Interviewer: We start with a 91-residue minibinder against a NIL domain-containing protein from Bacteroidota.

The target is: MTVPQGLHQQLQQEYAEGLSPLIELELTGNISFDELIDTVYNQFRIPYKLVKADIEYLGKASFGKLLLHLKGTVVDNEKAVQYFNKRKIKNAIKGYA

The starting design is: QQQQQLQQQLQEIQEKLNKILKNADEKSAEEYEDKLEKKLEKLLKQAKKSKGKLRFSVTIEFEDDEGFEAGSPLERLFRLFMKYIRKILSA

Predicted starting complex, target first:
Amino acid sequence: MTVPQGLHQQLQQEYAEGLSPLIELELTGNISFDELIDTVYNQFRIPYKLVKADIEYLGKASFGKLLLHLKGTVVDNEKAVQYFNKRKIKNAIKGYA
Amino acid sequence: QQQQQLQQQLQEIQEKLNKILKNADEKSAEEYEDKLEKKLEKLLKQAKKSKGKLRFSVTIEFEDDEGFEAGSPLERLFRLFMKYIRKILSA
Repeated sequence: MTVPQGLHQQLQQEYAEGLSPLIELELTGNISFDELIDTVYNQFRIPYKLVKADIEYLGKASFGKLLLHLKGTVVDNEKAVQYFNKRKIKNAIKGYA
Repeated sequence: QQQQQLQQQLQEIQEKLNKILKNADEKSAEEYEDKLEKKLEKLLKQAKKSKGKLRFSVTIEFEDDEGFEAGSPLERLFRLFMKYIRKILSA
């Protein structure tokens, strides 16, 4: 999923203090969009910005991709990524800004 | 036929939502939130009375260099729609 041009120009490939990860998430029907967002926001208490979404519902299942700019602490963001991996939610850090 | 009417109404809602999100129009999002919820509640009641499974796709595309902050009017409107779509499809 392409990063919006203005944000892409600010994106660094390596972490640095004060920067937040821009994460691409892929929904393949194993979790709905609303369940994913509720987990990040209400369970993990991670502030975020929803940068891009291209999501389709087919019945109960959500399919597609989204870009989240996770604005939590380094530790909280890492817990979220561990959760994505444990739930087999495909994720890729596109960079930091 | 009732399922077709439900799908058409959802498509019309989706088209309006896509315009608001594409334009990042926070004022329209704030003004539309209550109307959207009322429309979606009505459709949810109709879906619960329908005994056939609804089959539709809802595609929302947007991008914004700044992004929609969690809890902002645009993010809330998007989440409200997606939450109800799941409920309607589970009815």

How does it sit?

Designer: Every structure and binding effect here is computed, and none is measured. The binder's first strand pairs with the target strand running from A53 to Y57. The following loop makes backbone hydrogen bonds to target Y48, L50 and V51. The binder's third helix lays F78 and M82 on a hydrophobic patch formed by target F33, L50, I55 and Y57.

Interviewer: Take the binder mutant I60A+E75M. I60 makes a backbone bond with target I55, while E75 touches and hydrogen-bonds to target Y48. Is binding lost?

Designer: No, a gain is predicted, and this becomes the current lead. M75 lies against target I37, Y48 and L50, a greasy surface that probably suits methionine better than a charge. A60 pairs with target A53, suggesting the strand has shifted register. Either mutation could be responsible.

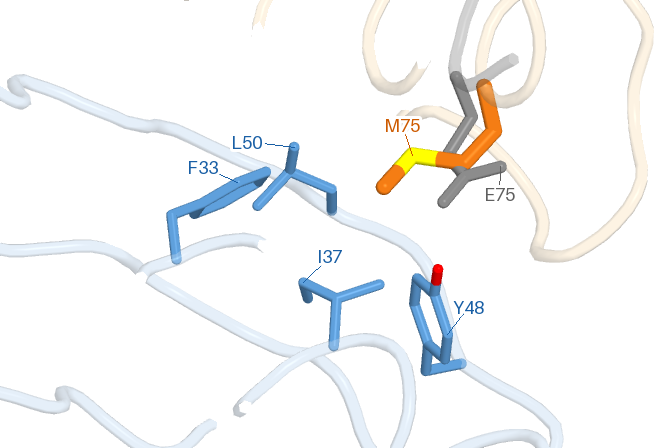
E75M beside target F33, I37, Y48 and L50, with the old side chain gray, the new one orange and target residues blue. Dashes in these pictures mark polar contacts in a single prediction; only those that persist from model to model count as bonds in the text.

Interviewer: In F56N+E63D+M75I, the old F56 pairs with target Y57, E63 has no lasting contact, and M75 covers that greasy surface. Does this mutant lose affinity?

Designer: Yes, predicted affinity falls, so the lead stays. D63 gains a salt bridge to target K52, but N56 loses the pairing and I75 reaches only target L50. The looser strand or isoleucine's shorter reach may be the cost.

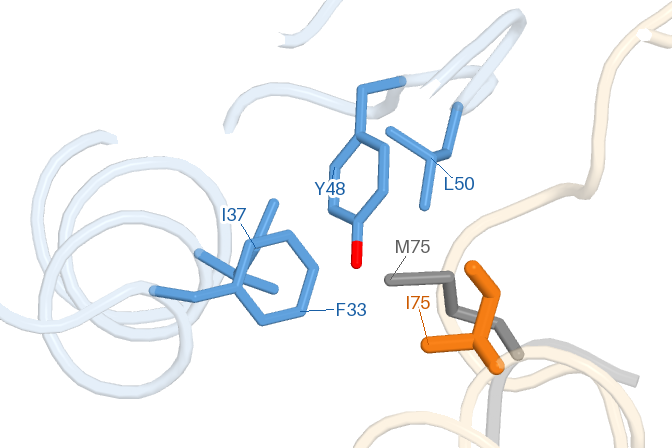
M75I with target F33, I37, Y48 and L50.

Interviewer: Would you expect E61Y+S90T to loosen the hold? E61 forms a salt bridge with target K52, and S90 touches target G59 and K60.

Designer: No, the modelled hold is about the same, and neither is kept. Y61 rests on target K52 and D54 without the bridge, while T90 keeps serine's contacts. The strand pairing rearranges, so gains may offset losses.

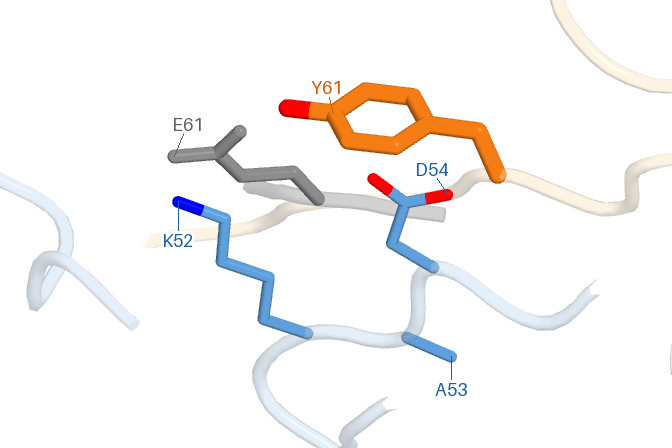
E61Y near target K52, A53 and D54, with the old binder laid onto the new pose.

Interviewer: Binder R55 bridges to target E56 and touches target L58, S57 grazes target I55 and E56, and L89 meets target Y57. Is binding lost with R55S+S57R+L89M?

Designer: No, predicted binding improves, and all three enter the lead. S55 hydrogen-bonds to target E56, R57 bridges to target D54, and M89 reaches target G59 as well. Binder T59 also meets target D54. Arginine may be better placed here along the acidic strand, though its effect isn't isolated.

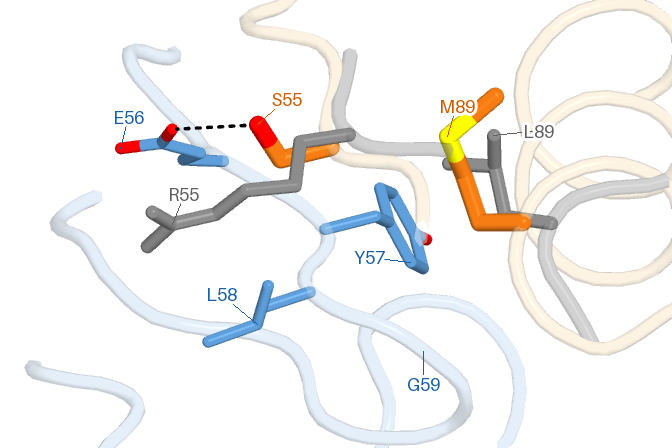
R55S and L89M with target E56, Y57, L58 and G59.

Interviewer: Binder K53, in a loop, has no regular partner on the target. Does the K53Q mutant lose affinity?

Designer: No, computed affinity is roughly preserved. Glutamine touches target L58, apparently to little effect, and the lead keeps lysine.

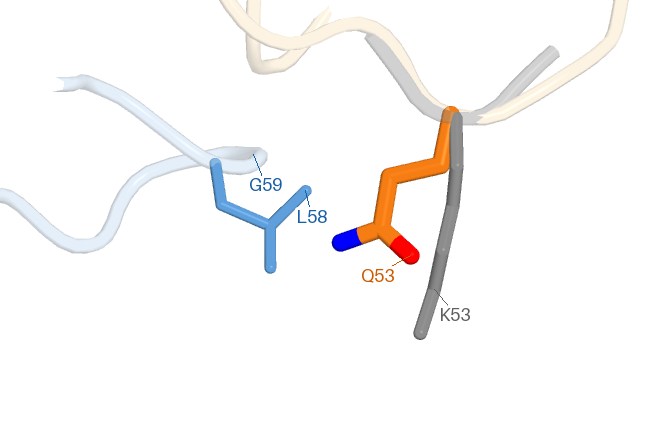
K53Q with target L58 and G59.

Interviewer: Binder S90 sits against target K60. Would S90A loosen the hold?

Designer: No, the predicted hold hardly moves, so serine stays. Alanine makes the same contact, suggesting the hydroxyl matters little at this end of the helix.

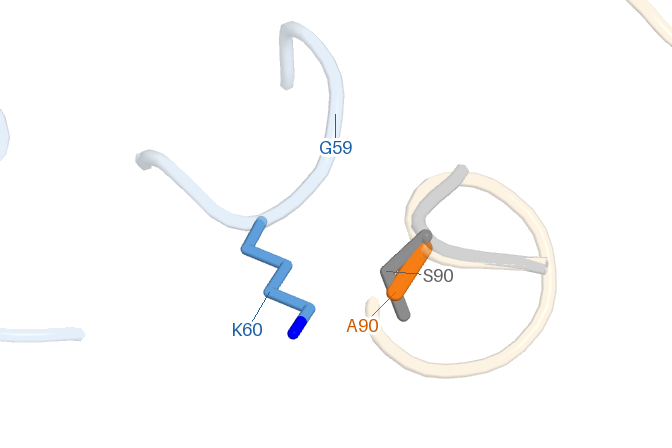
S90A with target G59 and K60.

Interviewer: Binder F56 pairs with target Y57, and F78 rests on target F33 and L50. Is binding lost with F56L+F78Q?

Designer: Yes, predicted binding declines sharply, and the mutant is dropped. L56 only brushes the target, Q78 makes no lasting contact, and binder M82 leaves target I55. A polar amide probably suits the hydrophobic patch poorly, but the lost strand pairing may share the blame.

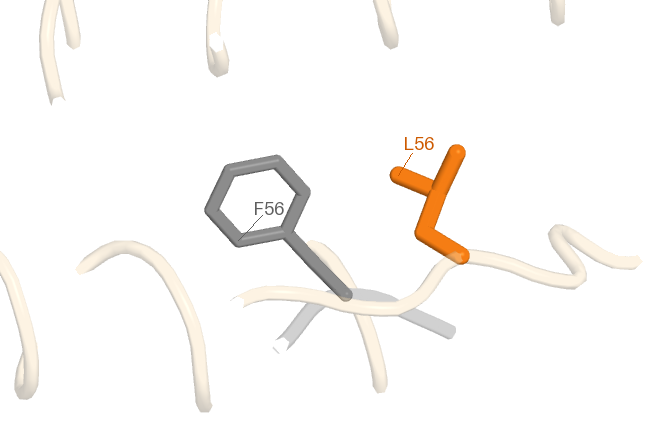
F56L with the old binder laid onto the new pose and no target residue near enough to draw.

Interviewer: Binder D65 touches target P4, G6 and L7, hydrogen-bonding to that glycine's backbone. Does D65A cost affinity?

Designer: No, modelled affinity is about level, and the lead is unchanged. Alanine still touches target G6 and L7, so the hydrogen bond seems dispensable.

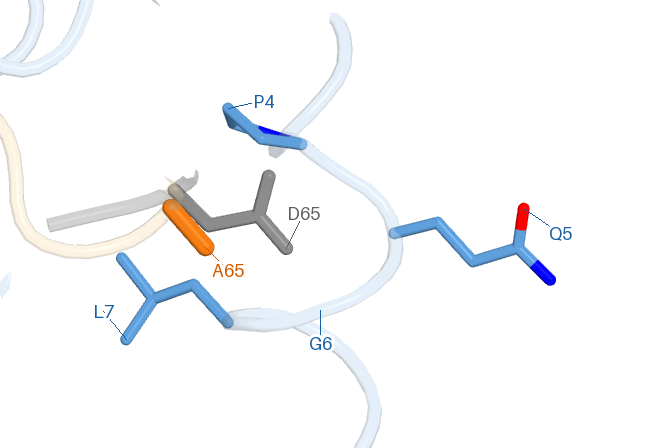
D65A with target P4, Q5, G6 and L7.

Interviewer: In the binder's loop, A70 nestles against target Y41 and Y48, with a backbone bond to the latter. Would you expect A70I to loosen the hold?

Designer: Yes, it loosens in the prediction, so alanine stays. Isoleucine touches both tyrosines but loses the backbone bond. Its branched bulk may hold the loop away.

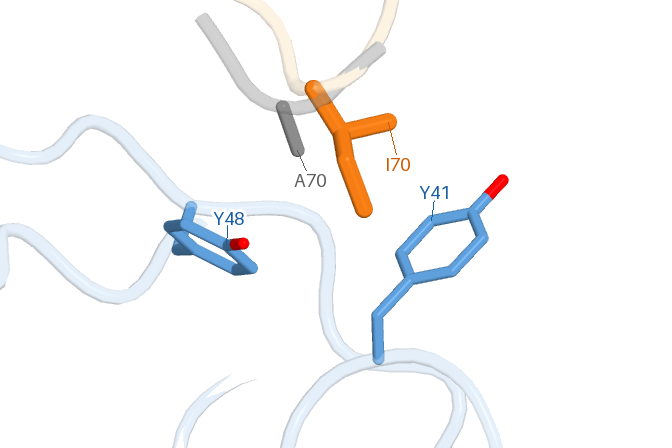
A70I with target Y41 and Y48.

Interviewer: R79M+R86A+M89D changes the third helix. R79 touches target I37 and bridges to target D38, R86 meets target S32 and Y57, and M89 meets target Y57 and G59. Is binding lost?

Designer: Yes, computed binding declines, and none is kept. M79 touches target F33, D34 and I37 without the bridge, A86 retains only target Y57, and D89 keeps methionine's partners. Removing two positive charges and adding a negative one probably suits the target's acidic helix poorly.

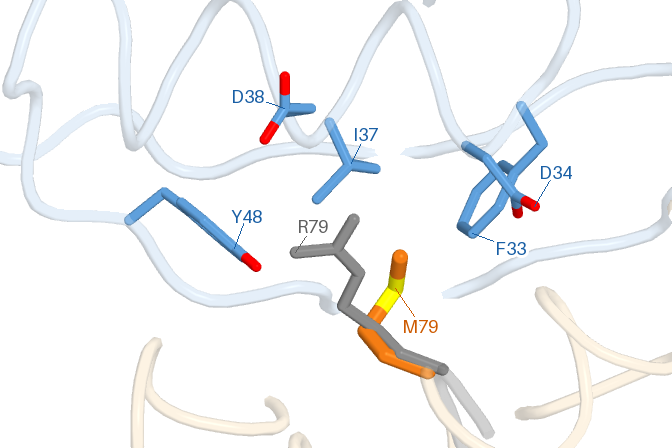
R79M with target F33, D34, I37, D38 and Y48.

Interviewer: Binder R57 bridges to target D54 and touches target E56, while A70 sits by target Y41 and Y48. Does the R57Y+A70F mutant lose affinity?

Designer: Yes, predicted affinity drops, and the lead stands. F70 keeps alanine's contacts. The new tyrosine touches target E56 but cannot form the salt bridge, and binder T59 leaves target D54. That points toward position 57 without clearing position 70.

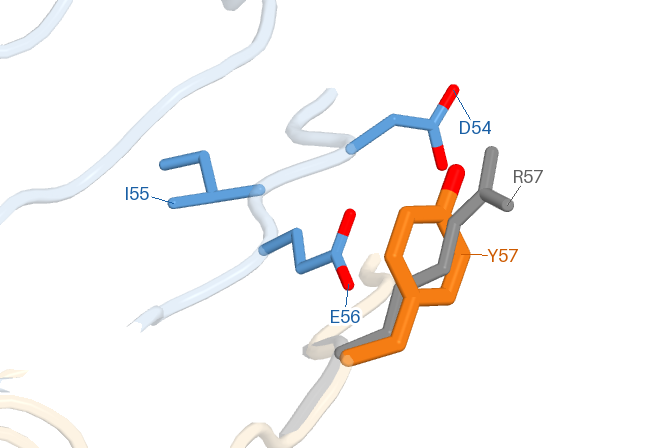
R57Y with target D54, I55 and E56.

Interviewer: Binder M89 lies on target Y57 and G59. Would M89S loosen the hold?

Designer: No, the expected hold is much the same, and methionine stays. Serine gives up target Y57 but hydrogen-bonds to the backbone of target G59, plausibly an even trade.

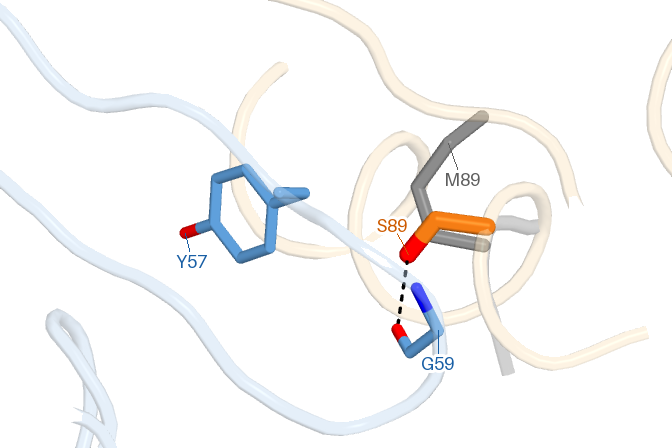
M89S with target Y57 and G59.

Interviewer: Binder F56 pairs with target Y57, and F68 both pairs with and leans on target L50. Is binding lost with F56L+F68Y?

Designer: Yes, modelled binding declines, so both are set aside. The backbone bonds survive, but Y68 stops leaning on target L50, and binder S55 and R86 lose target L58 and Y57 respectively. Poorer packing from either mutation may explain it.

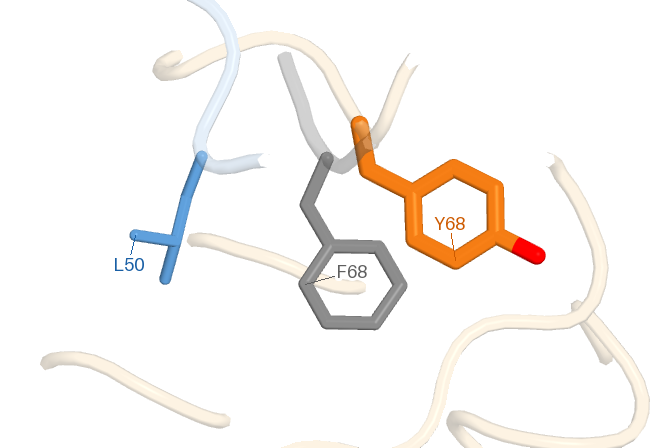
F68Y with target L50.

Interviewer: Binder R57 and E66 form salt bridges with target D54 and K49 respectively. Does the R57K+E66F mutant lose affinity?

Designer: Yes, a loss is predicted, and neither carries forward. K57 keeps its bridge, though binder T59 leaves target D54. F66 trades its bridge for contact with target G6, L7 and Q10, which may not repay the lost charge pair.

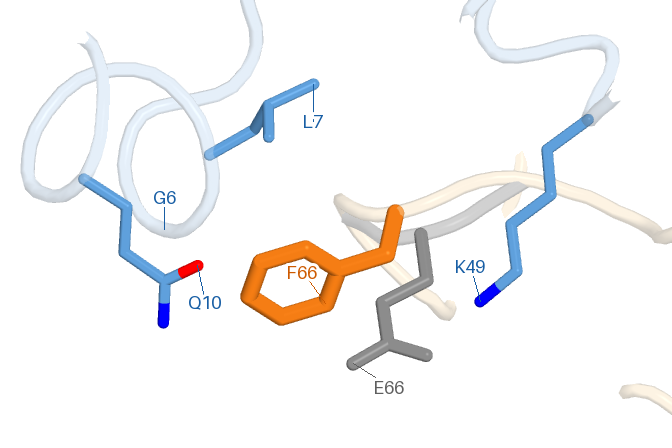
E66F with target G6, L7, Q10 and K49.

Interviewer: Would you expect A70P+M75E+M89L to loosen the hold? In the current lead, A70 pairs with target Y48, M75 touches target Y48 and L50, and M89 touches target Y57 and G59.

Designer: Yes, the predicted hold loosens greatly, and the lead stays. L89 keeps those contacts, but P70, lacking an amide hydrogen, loses its backbone bond, and binder F68 loses its own. E75 only hydrogen-bonds to target Y48. An unpaired loop and lost hydrophobic packing probably both contribute.

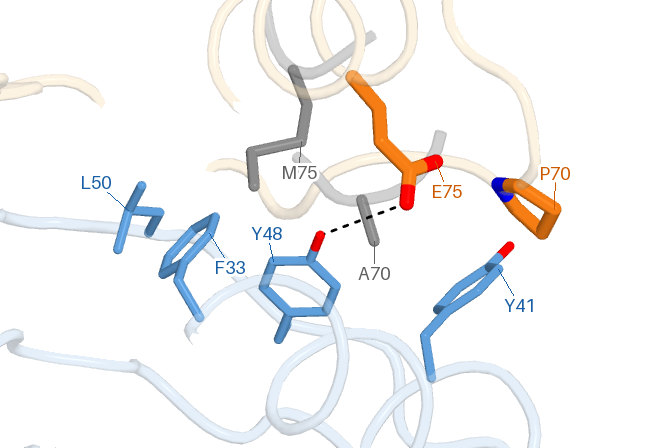
M75E and A70P with target F33, Y41, Y48 and L50.

Interviewer: Just before the binder's strand, L54 makes a backbone bond with target G59. Is binding lost with L54K?

Designer: No, predicted binding improves, making this the current lead. Lysine makes the same backbone bond, so the contacts don't explain the gain.

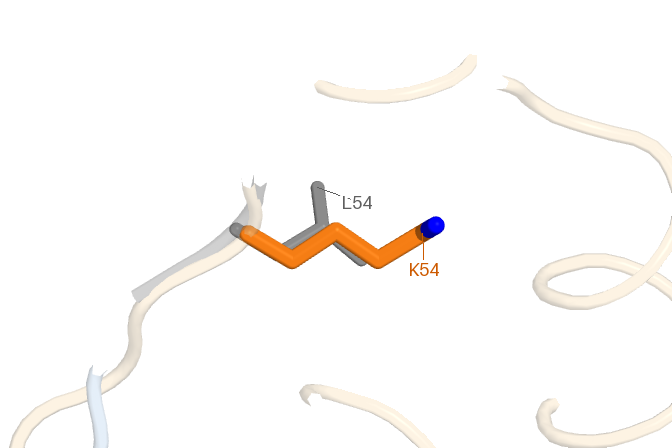
L54K, with no target residue close enough to draw.

Interviewer: Binder A70 still rests on target Y41 and Y48. Does the A70G mutant lose affinity?

Designer: No, computed affinity is about the same, and alanine remains. Glycine keeps the backbone bond to target Y48 and adds a hydrogen bond to target Y41, perhaps compensating for the missing methyl group.

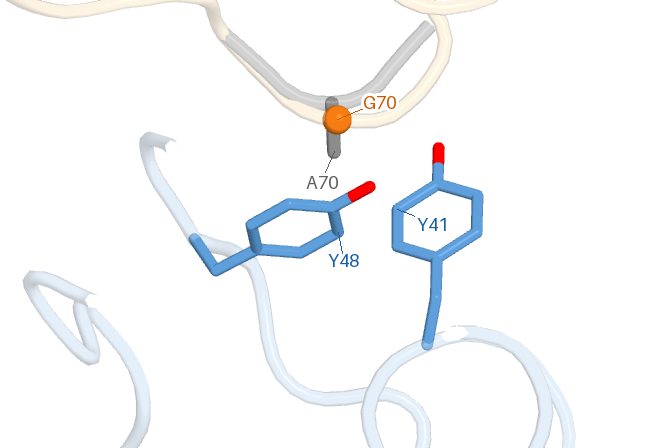
A70G with target Y41 and Y48.

Interviewer: Binder F68 meets target L50 through both packing and a backbone bond. Would F68P loosen the hold?

Designer: No, it tightens the modelled hold and joins the lead. Proline keeps both interactions, presumably bonding through its carbonyl. Binder F62 gains contact with target L50 and V51, including a backbone bond to the latter, while binder R57 and D65 shed some contacts. Proline may settle the loop into a better-fitting shape.

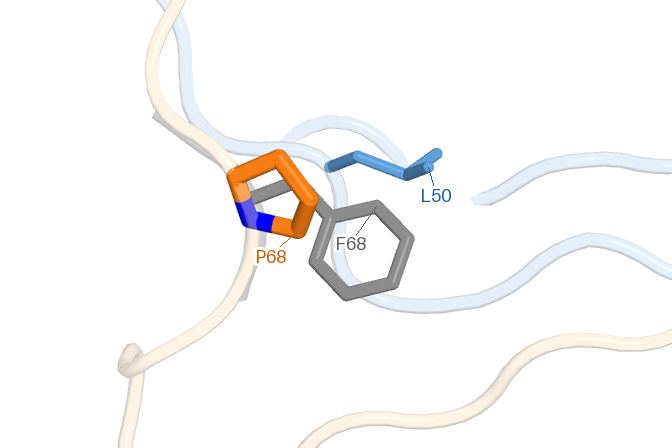
F68P with target L50.

Interviewer: Which design comes out best overall?

Designer: That one, carrying L54K+R55S+S57R+I60A+F68P+E75M+L89M. It is predicted to bind far better than the start, with a confidently modelled interface.

Its sequence is: QQQQQLQQQLQEIQEKLNKILKNADEKSAEEYEDKLEKKLEKLLKQAKKSKGKKSFRVTAEFEDDEGPEAGSPLMRLFRLFMKYIRKIMSA

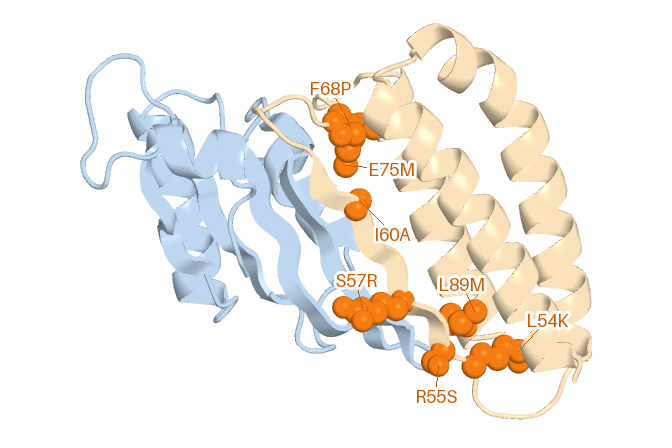
The whole final complex, with the target pale blue, the binder pale orange and side chains that differ from the start as orange spheres.

Interviewer: What does this target want from a binder?

Designer: The predictions favor a long run of backbone pairing, from binder positions 54, 56, 58, 60, 62, 68 and 70 to the target stretch between G59 and Y48. Lysine at 54 and proline at 68 each help as single mutations. Position 70 does best small, as alanine or glycine. Every mutant replacing binder F56 fares worse, though always alongside other changes.

They also favor hydrophobic helix residues, binder M75, F78 and M82, over target F33, I37, L50 and I55. Around that patch, binder R57 pairs with target D54, and binder R79 with target D34 and D38. Support for these choices comes from contacts and combined mutations, so individual contributions are uncertain. Binder positions 53, 65, 89 and 90 each tolerate a substitution.

The predictions argue against isoleucine at binder position 70 and, less directly, against proline there, polar side chains at 75 or 78, and giving up the arginines that face the target's acidic residues.